# A minibinder against a T5p118-like protein from Xenorhabdus bovienii

The binder covered a patch of aromatic and aliphatic side chains, accompanied by a few charged and polar groups, drawn from the target's helices, strands and loops. That target was a Xenorhabdus bovienii protein described as similar to T5p118, and the binder was a helical miniprotein of 78 residues.

Target sequence: MITQGKLKNLLSYNPDSGEFYWNESKNNQLKAGDKAGWINGEGYINIEIEGMCYKSHRLAWLYMYGYTPKIIDHINRIRNDNRIINLRECDFSENARNRKIQINNKSGRVLNS

Starting binder sequence: MSNLEEVLKYLQRQFKKTGKVPLHLLRRFLRVIKHSEDDIFKEVRKFMERVIKKNKKTPEYEEYKEVFEEIMEELEKK

A model of the two together, with the target as the first chain:
């Protein structure tokens, strides 16, 4: 599991947009300032860090609060809206309801550039 | 800047923008500072005094007062 310190060293989180950006260039395809992550098949944003795949909303919580709860819910039920104001701690039942609501949850995708 | 200072600055921006503070974020923040060794309670107290003053006639007033009272209790322990 990534630490808050390592996360903040590698990425910057904008709590008003809900987006992560790379702090440093990794290669010709990943430049400093590029938006991190892509939308997976369930509508969540994934970010790959050092070979491990993380959900962006869980990284946002870790970034802001310094720990990771068991379940983090999207208040407006839009799984790729990771603004900190839209995230709350919830139990498993709340998470399951959110998944069902997002059957056709987007018209576009966020790609790792 | 410490983790708690970043969260406080975010809450202050929301207050400046809307005149309110999202209660779920505020209560989460209180839980985090309650278990922290950071000495941030005096700044949070001053912030909550401004939030309460602005919101005396709003539905959120009583909940902001509850948060303020919890902050005062924690400050007395320190």
């Amino acid at each position: 599991m990534i630490t808050q310190g390592k996360l903040k060293n590698l990425l910057s989180y904008n709590p008003d947009s809900g987006e992560f950006y790379w702090n440093e260039s990794k290669n010709n395809q990943l430049k400093a300032g590029d938006k991190a992550g892509w939308i997976n098949g369930e509508g969540y944003i994934n970010i790959e860090i050092e070979g491990m795949c993380y959900k962006s909303h869980r990284l946002a919580w870790l970034y802001m609060y310094g720990y990771t709860p068991k379940i983090i819910d999207h208040i407006n039920r839009i799984r790729n809206d990771n603004r900190i104001i839209n995230l709350r701690e919830c139990d498993f039942s709340e998470n399951a309801r959110n998944r069902k609501i997002q059957i056709n949850n987007k018209s576009g995708r966020v790609l790792n550039s | 800047m410490s983790n708690l200072e970043e969260v406080l600055k975010y809450l202050q921006r929301q207050f400046k923008k809307t005149g309110k503070v999202p209660l779920h974020l505020l209560r989460r923040f209180l839980r985090v500072i309650k278990h922290s060794e950071d000495d941030i309670f005096k700044e949070v107290r001053k912030f909550m005094e401004r939030v309460i003053k602005k919101n005396k006639k709003t539905p959120e007033y009583e909940e902001y007062k509850e948060v303020f009272e919890e902050i005062m209790e924690e400050l007395e322990k320190k």

Every structure, and every verdict on whether binding grew, fell or held steady, was computed rather than measured.

In the starting model, binder helix 1 met target Gln4, Lys8, Pro15, Asp16, Met64 and Ile84. Helix 2 lay against target Trp61, Tyr65, Tyr67, Ile75, Ile84, Ile85 and Glu89. Each mutant was made from, and compared with, the best design up to that point, called the parent sequence.

## Tyr10 to Phe

Replacing binder Tyr10 with Phe weakened predicted binding. The tyrosine, on helix 1, had rested against target Pro15, Asp16 and Ile84. Phe kept the ring and lacked only the hydroxyl, suggesting that this polar tip mattered, although no hydrogen bond to the target had been identified for it. The mutant could not be placed reliably on the target.

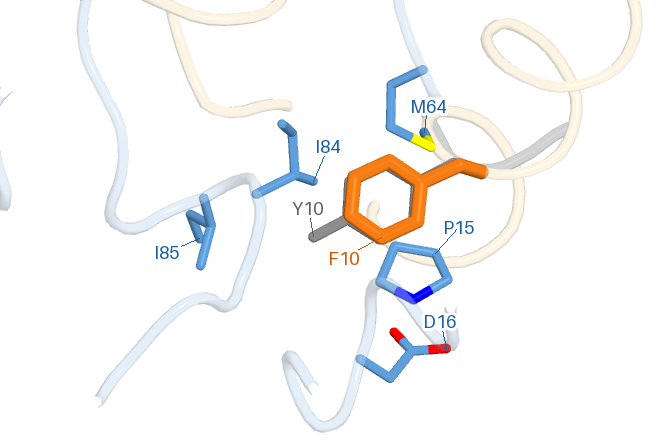
Binder Tyr10 to Phe, with the old side chain gray, the new one orange, and target Pro15, Asp16, Met64, Ile84 and Ile85 blue. Only one of the repeated predictions is pictured each time, with dashes for its possible hydrogen bonds; only those that persist from model to model count as bonds in the text.

## Arg28 to Lys

Predicted binding was weaker with Arg28 to Lys, in binder helix 2. Arginine had lain against target Trp61, Tyr65 and Tyr67, hydrogen-bonded to Tyr67 and formed a salt bridge with Glu89. The lysine's contacts were uncertain, but a positive charge alone was apparently not enough at this largely aromatic site.

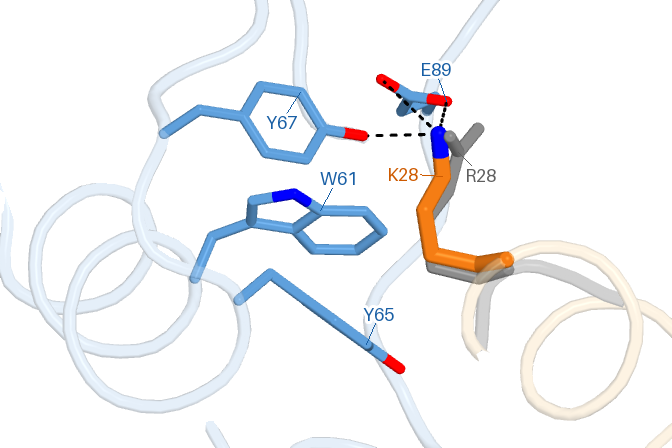
Binder Arg28 to Lys beside target Trp61, Tyr65, Tyr67 and Glu89.

## His24 to Tyr

The replacement His24 to Tyr, also in binder helix 2, gave weaker predicted binding. Histidine had touched target Ile75 and Ile85 and hydrogen-bonded to the Ile85 backbone. The longer tyrosine probably could not reproduce that geometry, though no dependable model of the complex emerged.

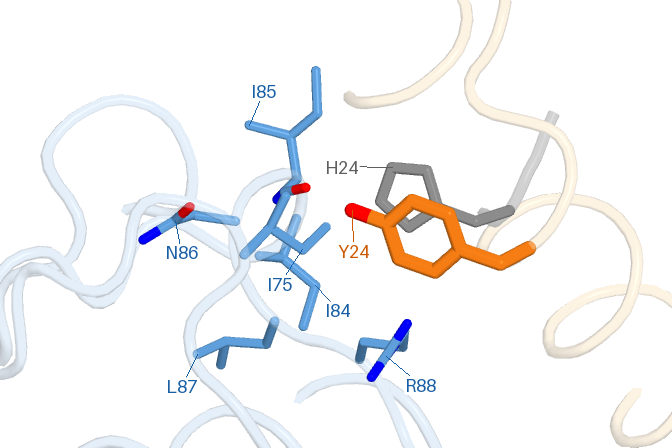
Binder His24 to Tyr near target Ile75, Ile84, Ile85 and Leu87.

## His24 to Met and Arg28 to Leu

Together, binder His24 to Met and Arg28 to Leu made predicted binding far weaker. Neither nonpolar side chain could keep the earlier polar links to the target's Ile85 backbone, Tyr67 and Glu89. The mutant's placement was unresolved, and the loss could not be assigned to either replacement.

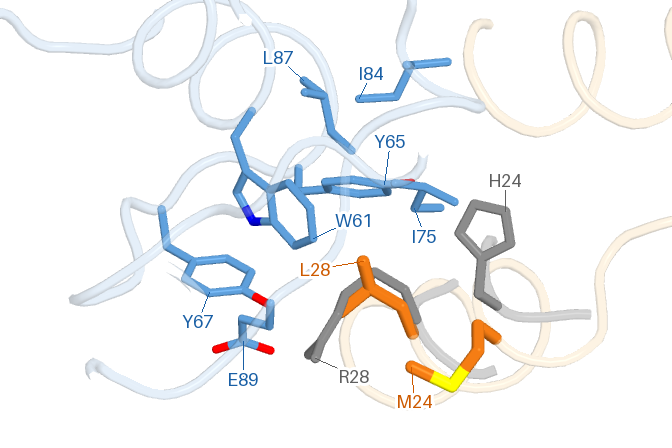
Binder His24 to Met and Arg28 to Leu, laid onto the parent's pose, near target Trp61, Tyr65, Tyr67, Ile75 and Glu89.

## Glu6 to Ala

The mutant carrying Glu6 to Ala in binder helix 1 was predicted to bind more weakly. Glutamate had formed a salt bridge with target Lys8. Alanine gave up reach and polarity as well as charge, and without a trustworthy pose this mutant did not reveal which mattered.

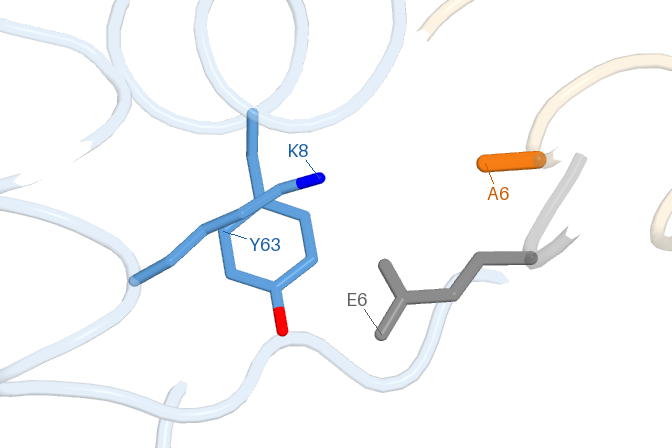
Binder Glu6 to Ala beside target Lys8 and Tyr63.

## Pro22 to Ser and Leu25 to Phe

Predicted binding became much weaker with binder Pro22 to Ser and Leu25 to Phe. The proline, in the loop before helix 2, had contacted target Ile85, while the leucine within that helix met Ile84 and Ile85. Serine may have loosened the loop, or phenylalanine may have crowded the isoleucines, but the modelled complex was too uncertain to tell.

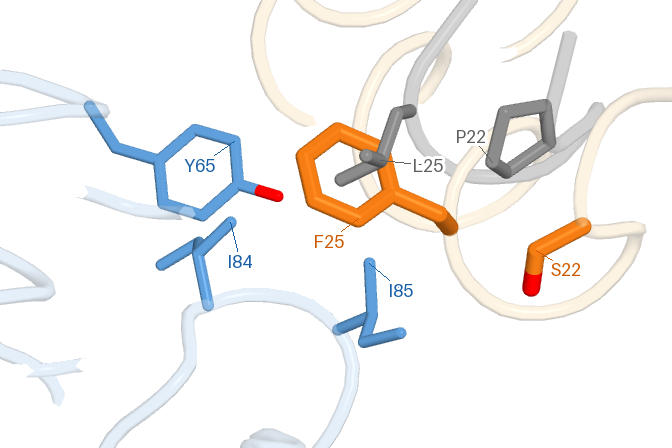
Binder Pro22 to Ser and Leu25 to Phe near target Tyr65, Ile84 and Ile85.

## Tyr10 to Leu and Val32 to Trp

Combining binder Tyr10 to Leu with Val32 to Trp greatly weakened predicted binding. One replacement removed the ring beside target Pro15, Asp16 and Ile84. The other added bulk to helix 2 where a small valine had met target Tyr65. Either could have spoiled the fit, and no reliable pose was found.

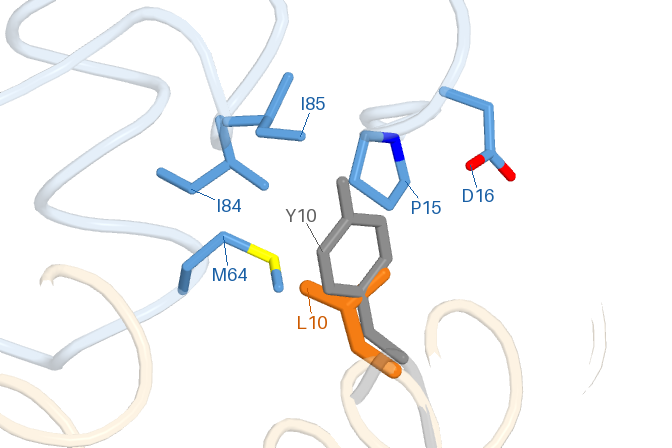
Binder Tyr10 to Leu, laid onto the parent's pose, near target Pro15, Asp16 and Ile84.

## Arg13 to Ile

On its own, Arg13 to Ile in binder helix 1 left predicted binding far weaker. Arginine had formed a salt bridge with target Asp16, which a short, nonpolar isoleucine could not do. Losing that pairing was a plausible cause, although the new contacts remained unknown.

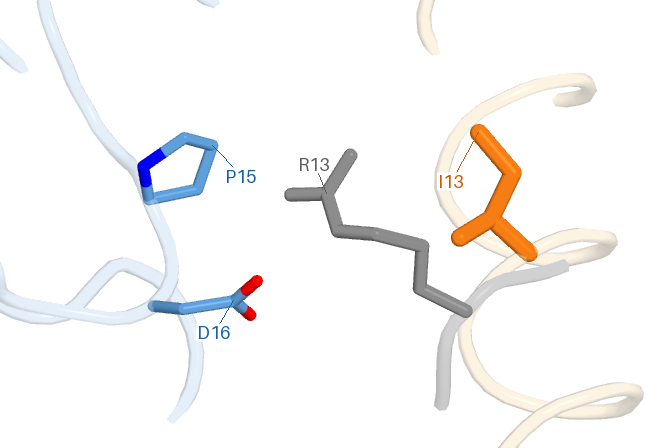
Binder Arg13 to Ile beside target Pro15 and Asp16.

## Arg13 to Gln and Arg28 to Tyr

Weaker predicted binding followed the binder replacements Arg13 to Gln and Arg28 to Tyr. Both new side chains were neutral, ruling out the former salt bridges to target Asp16 and Glu89. The model could not establish whether other contacts took their place, and the two effects were inseparable.

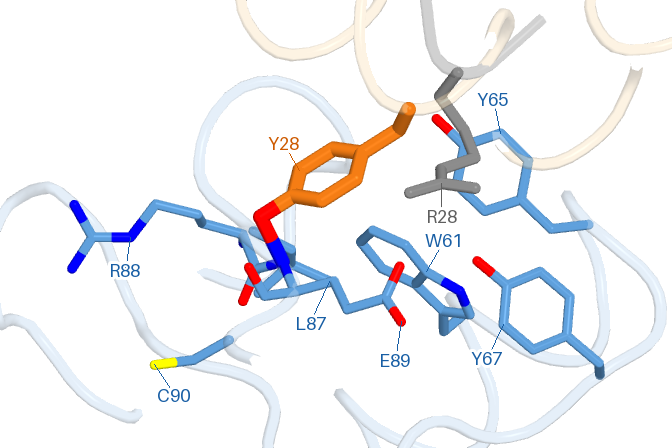
Binder Arg28 to Tyr near target Trp61, Tyr65, Tyr67 and Glu89.

## Leu25 to Ile and Lys53 to Glu

Together, binder Leu25 to Ile and Lys53 to Glu made predicted binding far stronger. Like leucine, Ile25 sat against target Ile84 and Ile85, while binder Arg28 gained packing against target Glu89. Position 53, in binder helix 3, had no consistent contact with the target before or after.

These modest differences did not readily explain so large a gain. Isoleucine's branching may have fitted better, or the charge reversal may have helped the binder's fold or overall electrostatics. Neither was tested alone, and both were carried forward in the new parent sequence.

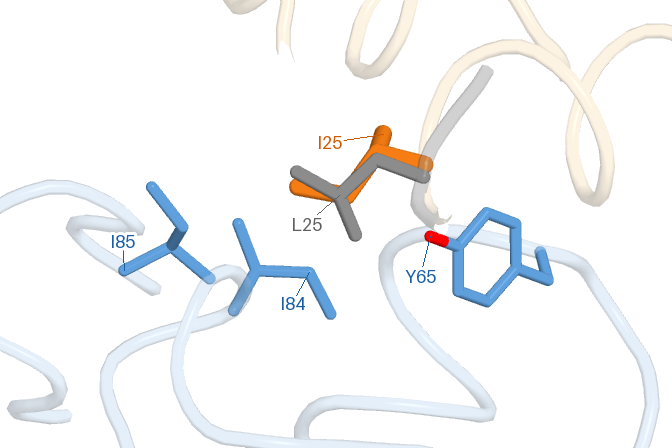
Binder Leu25 to Ile beside target Tyr65, Ile84 and Ile85.

## Val7 to Thr and Arg28 to Met

Predicted binding was weaker than for the new parent sequence with binder Val7 to Thr and Arg28 to Met. In helix 1, valine's packing against target Met64 and Tyr65 gave way to a threonine hydrogen bond with the Met64 backbone, and binder Tyr10 gained contact with that methionine. Met28 lay against target Trp61, Tyr65 and Tyr67 without arginine's polar links to Tyr67 and Glu89. This mutant alone could not show which exchange was costly.

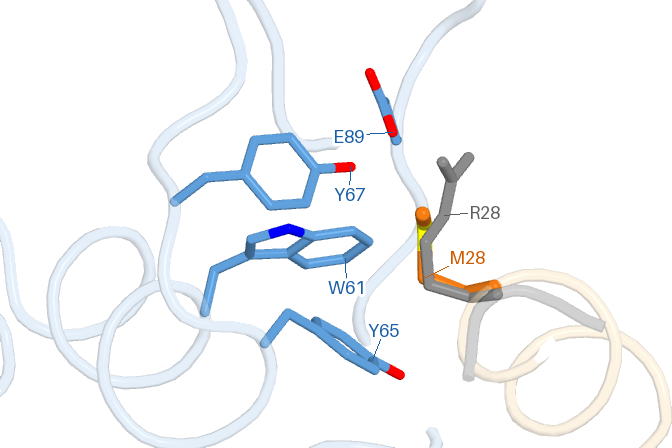
Binder Arg28 to Met among target Trp61, Tyr65, Tyr67 and Glu89.

## Tyr10 to Leu and Lys17 to Thr

Pairing Tyr10 to Leu with Lys17 to Thr, both in binder helix 1, produced much weaker predicted binding. In this parent sequence, Lys17 formed a salt bridge with target Asp16, which Tyr10 also touched along with target Pro15 and Ile84. The mutant had no well-defined pose. Both Leu10 mutants had now fared badly, casting suspicion on that replacement without isolating it.

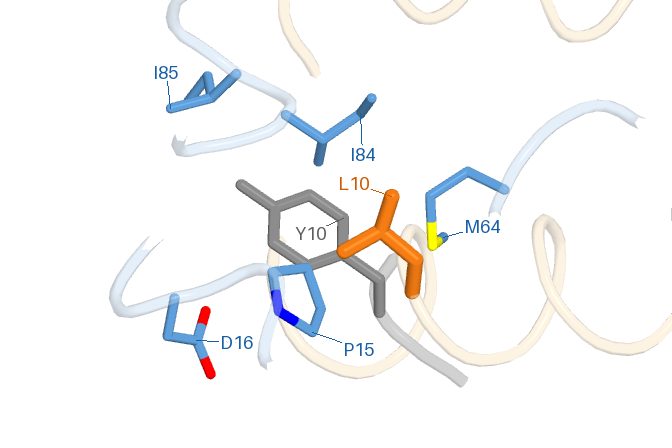
Binder Tyr10 to Leu beside target Pro15, Asp16, Met64 and Ile84.

## Arg13 to Glu and Phe29 to Leu

The mutant with binder Arg13 to Glu and Phe29 to Leu was predicted to bind far more weakly. Glutamate put a negative charge where arginine had paired with target Asp16, whereas Phe29, in helix 2, had only grazed target Tyr65. Repulsion was a reasonable inference, but the complex was poorly defined and a contribution from Leu29 could not be excluded.

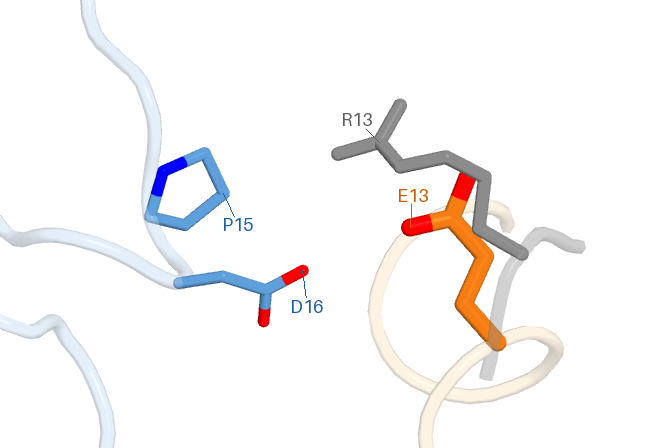
Binder Arg13 to Glu near target Pro15 and Asp16.

## Glu6 to Gln

Binder Glu6 to Gln left predicted binding about the same. In this parent sequence, glutamate rested against target Tyr63 and Met64, while glutamine only brushed those residues and Lys8. Set beside the alanine result, this suggested that length or polarity mattered more than charge, although the two mutants had different parents. Glu6 was retained.

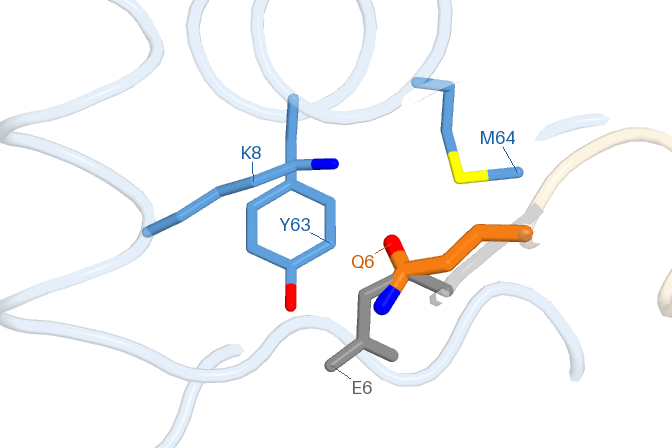
Binder Glu6 to Gln beside target Lys8, Tyr63 and Met64.

## Arg28 to Met

On its own, binder Arg28 to Met gave far stronger predicted binding. Methionine gave up the hydrogen bond to target Tyr67 and the salt bridge with Glu89, and settled against Trp61, Tyr65 and Tyr67. Its flexible, sulfur-containing side chain probably suited these rings better than charged arginine or lysine.

Elsewhere, the backbone of binder Met1 gained a hydrogen bond to target Lys8, binder Asn3 gained one to the target Tyr65 backbone, and binder Glu6 packed against Lys8. Binder Val7 lost contact with target Met64.

This mutant became the parent sequence. It differed from the earlier Met28 double mutant only at position 7, which implicated Thr7 in that loss, perhaps because a hydroxyl was poorly suited to a hydrophobic contact.

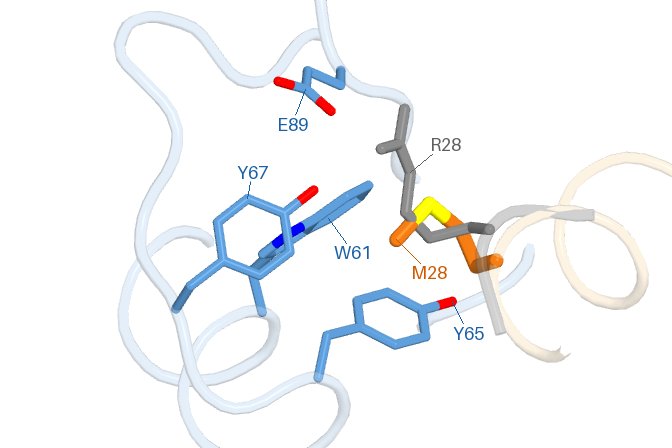
Binder Arg28 to Met beside target Trp61, Tyr65, Tyr67 and Glu89.

## Pro22 to Met

Replacing binder Pro22 with Met sharply weakened predicted binding. Proline had rested on target Ile85, and methionine's position could not be established. Both mutants lacking this proline did much worse, consistent with its compact, rigid ring shaping the loop before helix 2.

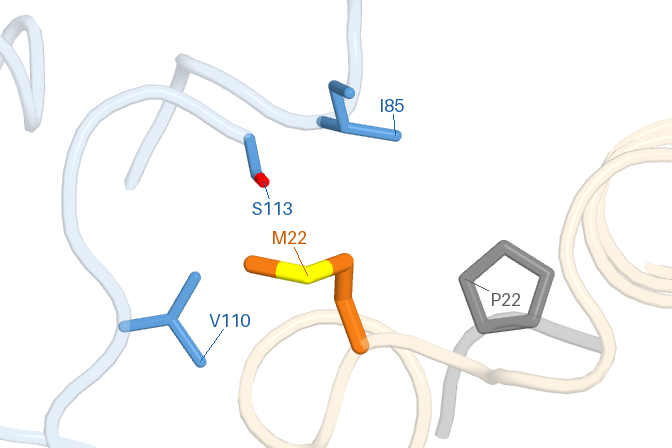
Binder Pro22 to Met near target Ile85, Val110 and Ser113.

## Val7 to Ile

Predicted binding was essentially unchanged by binder Val7 to Ile. The larger side chain reached target Met64 as well as Tyr65, and binder Asn3 gained a hydrogen bond to target Lys8. However, the contacts that binder Met1, Asn3 and Glu6 had acquired with Met28 disappeared. Gains and losses may have cancelled, and Val7 stayed.

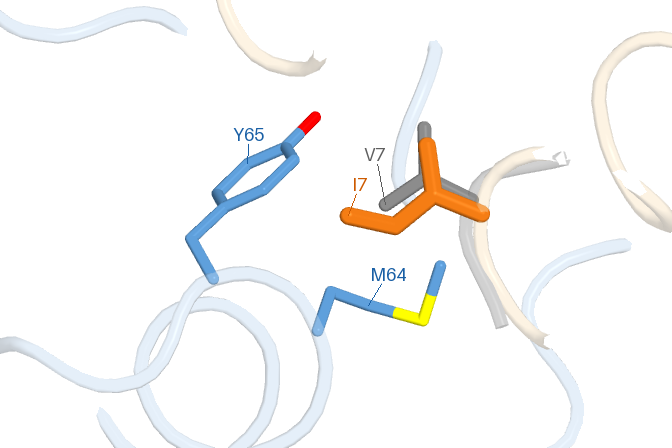
Binder Val7 to Ile, with the old binder laid onto the new pose, beside target Met64 and Tyr65.

## The resulting design

The best design carried Leu25 to Ile, Arg28 to Met and Lys53 to Glu. Its predicted binding was far stronger than the starting binder's, and its interface was modelled with confidence.

Final binder sequence: MSNLEEVLKYLQRQFKKTGKVPLHILRMFLRVIKHSEDDIFKEVRKFMERVIEKNKKTPEYEEYKEVFEEIMEELEKK

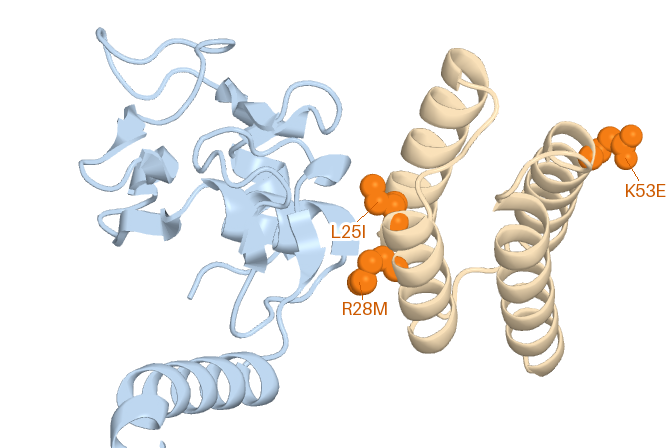
The whole final complex, with the target pale blue, the binder pale orange and the side chains that differ from the start as orange spheres.

## What the predictions favored

The predictions favored a closely fitted, largely hydrophobic face on and just before binder helix 2. Flexible Met28 lay against target Trp61, Tyr65 and Tyr67, with small Val32 alongside. Rigid Pro22 and branched Ile25 together covered target Ile84 and Ile85, while binder His24 combined packing with a hydrogen bond to the Ile85 backbone. Target Glu89 still had a salt-bridge partner in binder Arg31.

On binder helix 1, they favored Tyr10 against target Pro15 and Ile84, and positive Arg13 opposite target Asp16, which also hydrogen-bonded to binder Gln14. Position 7 accepted nonpolar Val or Ile, and position 6 accepted the longer polar side chains of Glu or Gln.

The predictions argued against Ala6, Thr7, Phe10, Ile13, Met22, Tyr24 and Lys28 in the binder. Leu10, Gln13, Glu13, Ser22, Phe25, Leu28, Tyr28 and Trp32 were also suspect, but with less certainty, since each was tried only alongside another replacement.